Ranking mutations in a nanobody designed against ThiS

The target is the thiamine biosynthesis protein ThiS from Rhodospirillales.

Target sequence: MSEITSATRPDTIRVTVNGEARHLPQGASLVALLAELGLDTRKVAVERNEEIVPRSTYAATRLEAGDSLEIVHFIGGG

Starting nanobody (VHH), numbered sequentially along the chain: EVQLVESGGGLVQPGRSLTLSCAASGFLSDNDVVGWYRQAPGKQRELVAAIFGDGTNYADSVKGRFTISRDNAKNSIYLQMNSLRPEDTALYYCARWDIKSPNEERVWGQGTQVTVSS

Co-folded model of the target and the binder:
Amino acid sequence: MSEITSATRPDTIRVTVNGEARHLPQGASLVALLAELGLDTRKVAVERNEEIVPRSTYAATRLEAGDSLEIVHFIGGG
Amino acid sequence: EVQLVESGGGLVQPGRSLTLSCAASGFLSDNDVVGWYRQAPGKQRELVAAIFGDGTNYADSVKGRFTISRDNAKNSIYLQMNSLRPEDTALYYCARWDIKSPNEERVWGQGTQVTVSS
């Protein structure tokens, strides 16, 4: 039984999320990443390569190999 | 436009406390994210604490020691820093942005120095 493929270029990209490596499909959107992490987009703020990503652009933001993401999840509140 | 001015930094011994203040010149609303960042020499700037509405976030290294708070009536944001350690030494910045605005850039203060040394 053969392996179909392992993760390689160009099928996946490597990004860093809060300092930890994560492999994503090429062309993955920020909103898809947030959904995979189980995060509510209304309760986060995101920096991509040290720049704020405006919340309105999450669905249109395509991640690239080498991206460094800092995702802030706000906890608490009433 | 909003301008931010930090104050409250200084030289303190380990184990002591400081309160940083960030005064905003413009209106702060519940759509504003406000955060405290710090940058030590030779290191990247890092988020220390942030507040959005009633929600908060803290870096693991400061949880239980630092508390962020916000007084919208005074247009001010505070960082209470307890049990300070030498590794907390850094230039501390206050920053703000409107989370709903599609092109809002983060507004930064000039920074206030905190030095923890015996």

All structures and binding effects described here are computed predictions, not laboratory measurements.

1. The first round makes Glu104Pro in the nanobody's CDR3, and the calculation strongly favors it. The glutamate has no lasting contact with the target, whereas the proline rests against target Ile52 and Pro54. These two loop residues offer a nonpolar surface, which probably suits a compact hydrocarbon ring much better than a flexible, charged side chain. Proline also restricts its own backbone and may help hold CDR3 in place. This variant becomes the working design, the one on which the next mutation is made and against which it is judged.

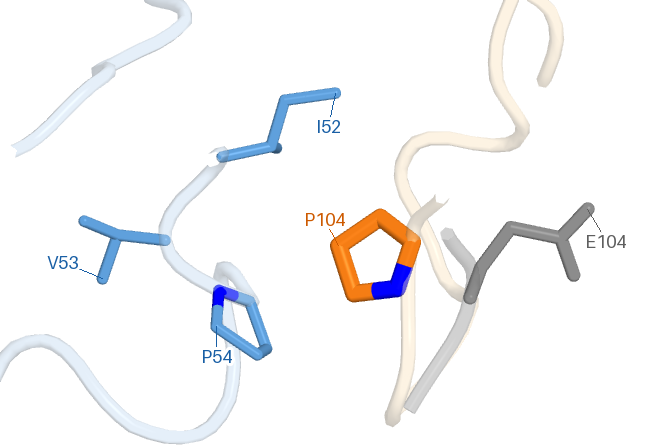
Glu104Pro is shown with the old side chain in gray, the new one in orange, and target Ile52, Val53 and Pro54 in blue. Here and below, any dashes link polar atoms that lie close in one sampled model; the text goes by what most predictions agree on, which may be fewer bonds.

2. Ala50Tyr, in CDR2, is strongly disfavored. The alanine's methyl group sits against target Phe74, but with tyrosine the complex cannot be modelled reliably, so there are no new contacts to interpret. A likely reason is that the space beside Phe74 fits a methyl group and is too tight for a phenol ring. The working design keeps Ala50.

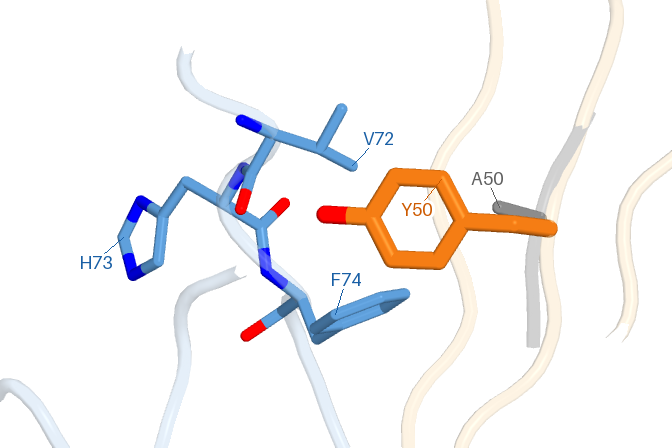
The Ala50Tyr variant is laid onto the earlier design's pose, beside target Val72, His73 and Phe74.

3. The calculation favors Phe52Leu, another CDR2 mutation. Both the old and the new side chain lie against target Phe74, so the contacts alone do not explain the gain. Leucine keeps the position hydrophobic, and its smaller, branched shape may fit the target's ring more comfortably. Leu52 joins Pro104 in the working design.

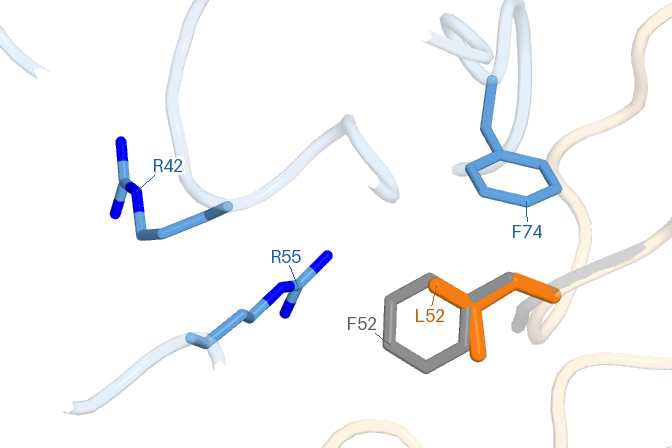
Phe52Leu is shown with target Arg42, Arg55 and Phe74.

4. With Asn31Ser, in CDR1, the prediction is essentially unchanged. Neither residue makes a persistent contact with the target, and exchanging one small polar side chain for another away from the interface would be expected to matter little. Asn31 stays.

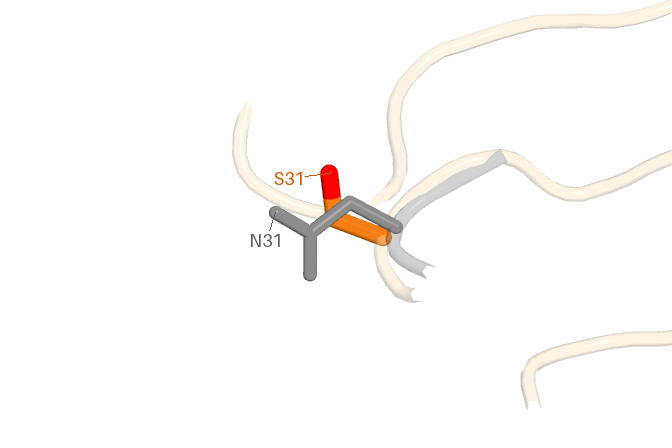
Asn31Ser is shown with no target residue near enough to be drawn.

5. Thr56Met, in CDR2, is neither favored nor disfavored. Threonine and methionine make the same hydrogen bond from their backbone to the backbone of target Ile75. Because that bond does not use the side chain, the position can plausibly accept quite different residues. The working design retains Thr56.

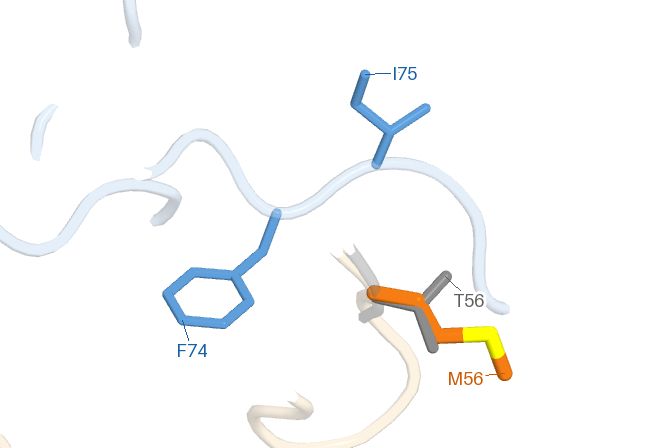
Thr56Met appears next to target Phe74 and Ile75.

6. This round combines a CDR2 and a CDR3 mutation, Asp54Lys/Pro104Glu, and the pair is heavily disfavored. Lysine touches target Gly77 just as the aspartate does, while the return to glutamate gives up the proline's contacts with target Ile52 and Pro54. Two hydrogen bonds appear elsewhere, from nanobody Tyr37 to target Glu47 and from nanobody Arg106 to the backbone of target Glu50, but they do not compensate. Round 1 suggests that losing the proline accounts for much of the drop, although the lysine's own effect is not isolated. Neither mutation is kept.

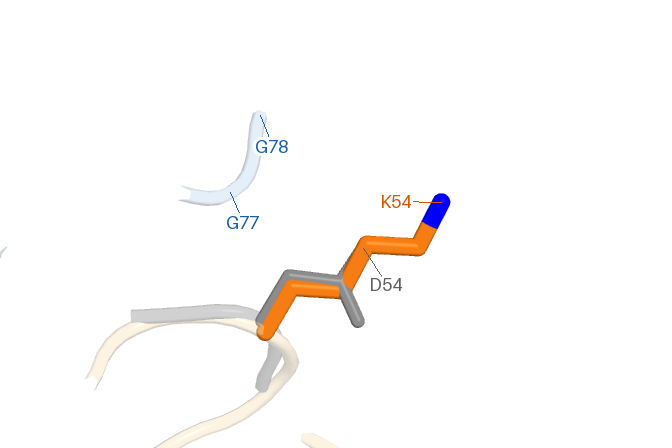
Asp54Lys is shown with target Gly77 and Gly78.

7. Pro104Asp, made alone, is disfavored by a wide margin. Like glutamate, aspartate finds no stable partner on the target, and the packing against target Ile52 and Pro54 is lost. Shortening the acidic side chain therefore does not rescue it, which supports the idea that this patch prefers a nonpolar partner. Pro104 remains.

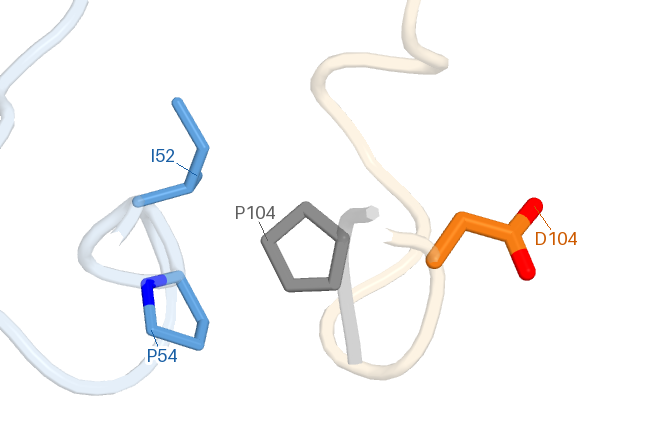
Pro104Asp is drawn alongside target Ile52 and Pro54.

8. The calculation disfavors Leu52Asp in CDR2. Aspartate still reaches target Phe74, and new hydrogen bonds run from nanobody Asp54 and Arg106 to the backbones of target Gly78 and Glu50, respectively. However, a carboxylate pressed against an aromatic ring must shed water and receives little in return. Since leucine and aspartate have similar shapes, the result points to hydrophobic character as what matters here. Leu52 is retained.

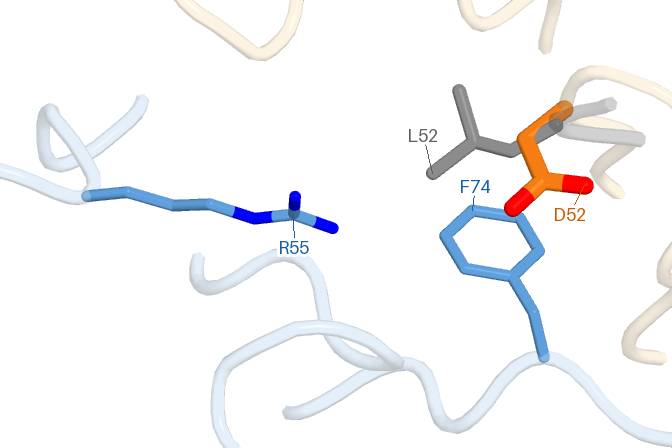
Leu52Asp is shown near target Arg55 and Phe74.

9. Asp54Glu, also in CDR2, comes out about level with the working design. The side chain grows by one methylene group and keeps both its charge and its contact with target Gly77. The target's glycine-rich tail has no side chains to engage, so extra reach probably offers little. Asp54 stays in place.

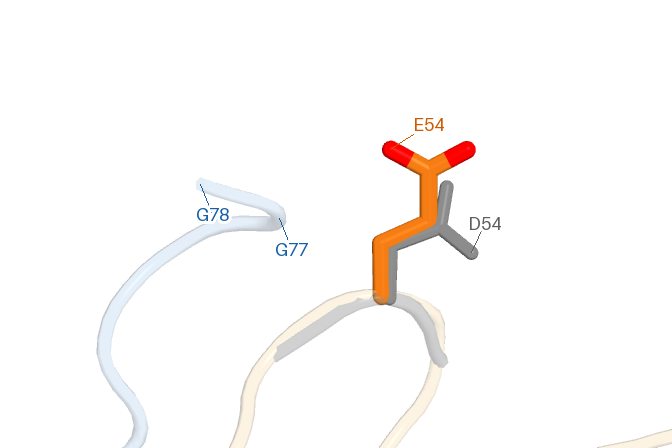
Asp54Glu appears beside target Gly77 and Gly78.

10. In CDR3, Trp97Arg is strongly disfavored by the calculation. Tryptophan lies against target Ile52, and arginine keeps that contact while adding a salt bridge to target Glu47. Nanobody Ile99 also gains a backbone hydrogen bond with target Arg55, but nanobody Arg106 loses its packing against target Ile52. Arg106 already pairs with Glu47, so a second arginine may crowd and repel it while removing a broad aromatic surface. A new salt bridge has to be weighed against what it displaces, and the working design keeps Trp97.

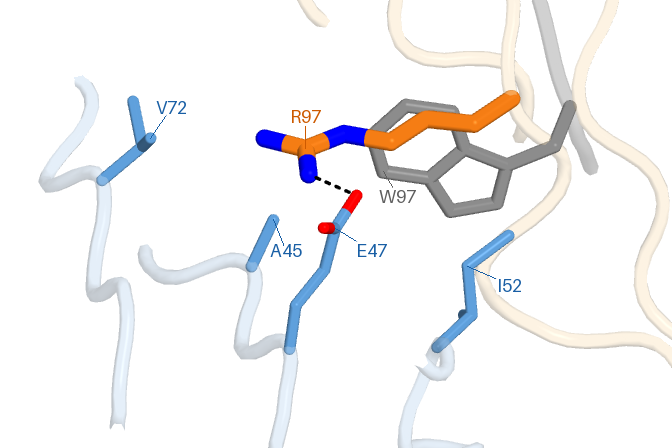
Trp97Arg is shown among target Ala45, Glu47, Ile52 and Val72.

11. Thr56Ser/Pro104Arg alters CDR2 and CDR3 together and is sharply disfavored. Serine preserves the backbone hydrogen bond with target Ile75. Arginine touches target Glu51 and Pro54 and forms a hydrogen bond to the backbone of target Ile52, but it does not pack against Ile52 as proline does. Nanobody Asp54 also gains a backbone bond with target Gly77. Given the tolerance of position 56 in round 5, the loss of the rigid, nonpolar proline is the likelier cause, though this round cannot separate the two mutations. Both are dropped.

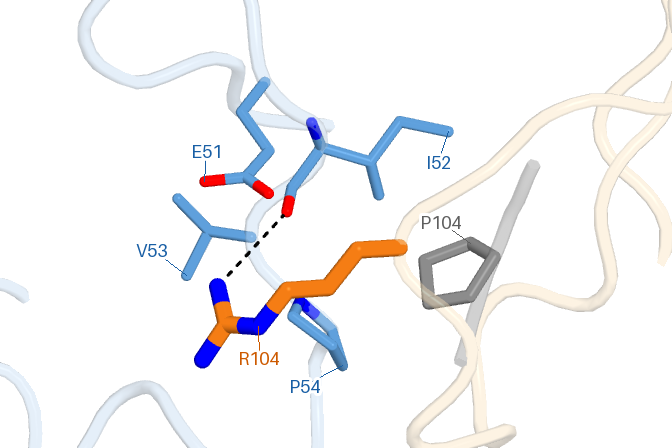
Pro104Arg is drawn with target Glu51, Ile52, Val53 and Pro54.

12. The calculation disfavors Gly55Ser/Pro104Gly. In CDR2, Gly55 only grazes the target stretch from Phe74 to Gly77, whereas serine settles against Phe74. In CDR3, glycine merely brushes target Ile52 and Pro54, where proline makes full contact. Nanobody Tyr37, Asp54 and Arg106 gain hydrogen bonds to target Glu47, Gly77 and Glu50, respectively. Removing the proline ring plausibly costs both packing and loop stiffness, but the serine's share of the result is unknown. The working design is unchanged.

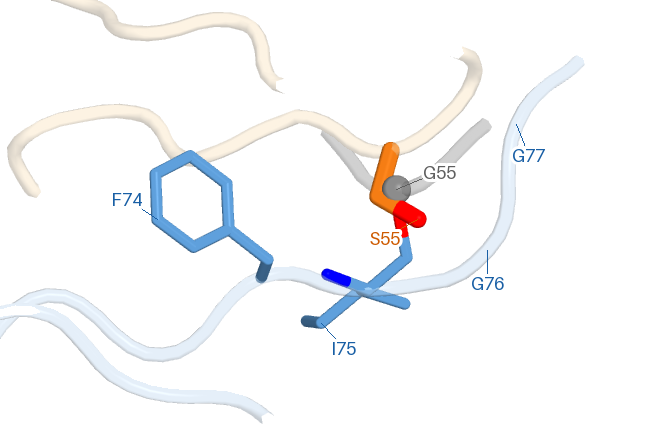
Gly55Ser is shown with target Phe74, Ile75, Gly76 and Gly77.

13. Ile99Trp, in CDR3, is disfavored. Isoleucine nestles against target Ala45 and Arg55. Tryptophan keeps the Arg55 contact, reaches target Arg42 and forms a hydrogen bond to the backbone of target Val44, but it loses Ala45. The indole may be too large to sit where isoleucine does, and its new contacts apparently do not replace that close fit. Ile99 is kept.

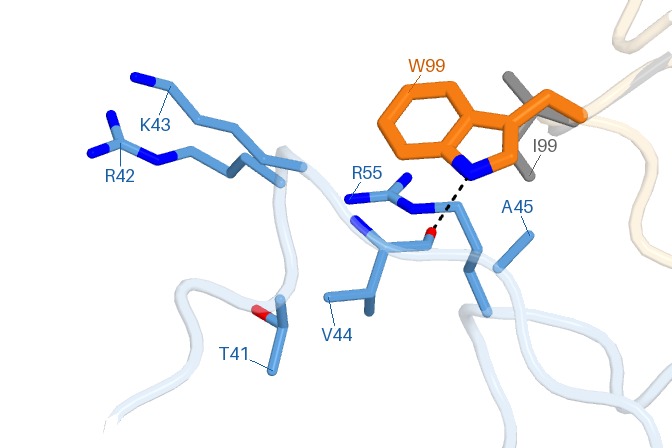
Ile99Trp appears with target Thr41 through Ala45 and Arg55.

14. For Asn57Ile/Ile99Glu, the calculation comes down heavily against the variant. In the working design, CDR2 residue Asn57 leans on target Val72 and forms a hydrogen bond to the backbone of target His73, while Ile99 contacts target Ala45 and Arg55. The variant has no dependable predicted placement, so its contacts are unknown. Isoleucine cannot make side-chain hydrogen bonds, and glutamate brings a charge to a site that suits a nonpolar group. Either change could be responsible, and neither is carried forward.

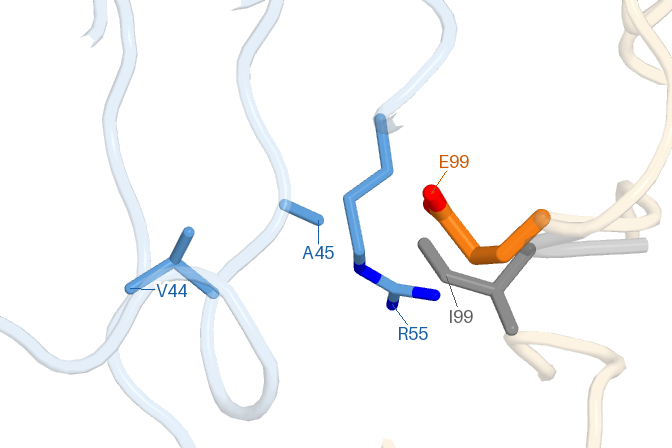
Ile99Glu is shown with target Val44, Ala45 and Arg55.

15. Arg106Asn, in CDR3, is strongly disfavored. Arginine forms a salt bridge with target Glu47 and lies against target Ile52, but the shorter, neutral asparagine hardly reaches either. A backbone hydrogen bond gained between nanobody Ile99 and target Arg55 does not make up the difference. The position seems to benefit from both length and positive charge, so Arg106 stays.

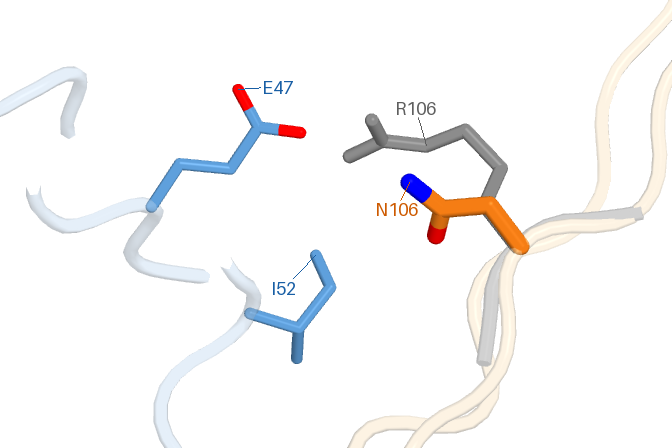
Arg106Asn is drawn beside target Glu47 and Ile52.

16. The CDR3 pair Trp97Tyr/Lys100Asp is favored by the calculation. Tyrosine maintains the contact with target Ile52 using a smaller aromatic ring. Lys100 has no consistent target partner, whereas aspartate forms a salt bridge with target Arg55, and the neighboring nanobody Ile99 gains a backbone hydrogen bond with that same arginine. Replacing a positive charge with a negative one near Arg55 is a reasonable explanation, but neither mutation is tested alone, so the credit belongs to the pair. Both enter the working design.

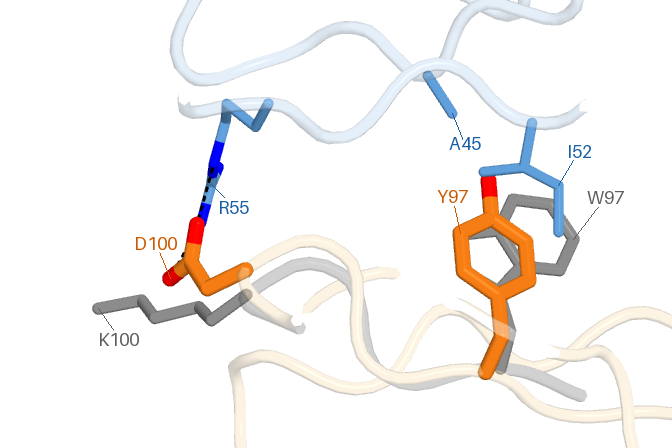
Trp97Tyr/Lys100Asp is shown with target Ala45, Ile52 and Arg55.

The best design of the series carries Phe52Leu/Trp97Tyr/Lys100Asp/Glu104Pro. The calculation strongly favors it over the starting nanobody, and its interface is predicted with confidence.

Final sequence: EVQLVESGGGLVQPGRSLTLSCAASGFLSDNDVVGWYRQAPGKQRELVAAILGDGTNYADSVKGRFTISRDNAKNSIYLQMNSLRPEDTALYYCARYDIDSPNPERVWGQGTQVTVSS

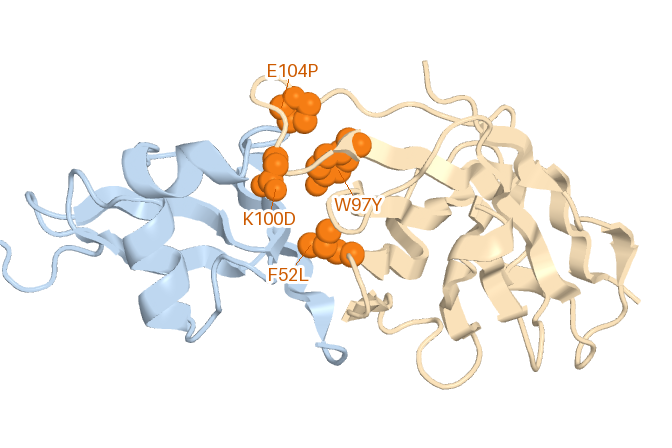
The whole final complex is shown with the target in pale blue, the nanobody in pale orange, and the side chains that differ from the start as orange spheres.

The predictions favor a binder that engages two parts of ThiS. Along the target stretch from Val72 to Gly77, the nanobody's framework Leu47 and CDR2 Asn57 cover Val72, while a small residue at position 50 and a medium hydrophobic one at 52 meet Phe74. Nanobody Thr56 and Asn57 add hydrogen bonds to the target backbone. Positions 31, 54 and 56 tolerate the single mutations tried there without benefiting from them.

At the second site, the predictions favor surrounding target Ile52 with CDR3 residues: proline at 104, an aromatic ring at 97, and arginine at 106, which also pairs with target Glu47. Isoleucine at 99 fits against target Ala45 and Arg55, and aspartate at 100, favored together with Tyr97, complements that arginine's charge. The calculations argue against bulky rings at 50 or 99, an acid at 52, arginine at 97, and giving up Pro104 or Arg106. Several disfavored variants gain hydrogen bonds or a salt bridge, so new polar contacts are expected to help most when the close nonpolar packing is preserved.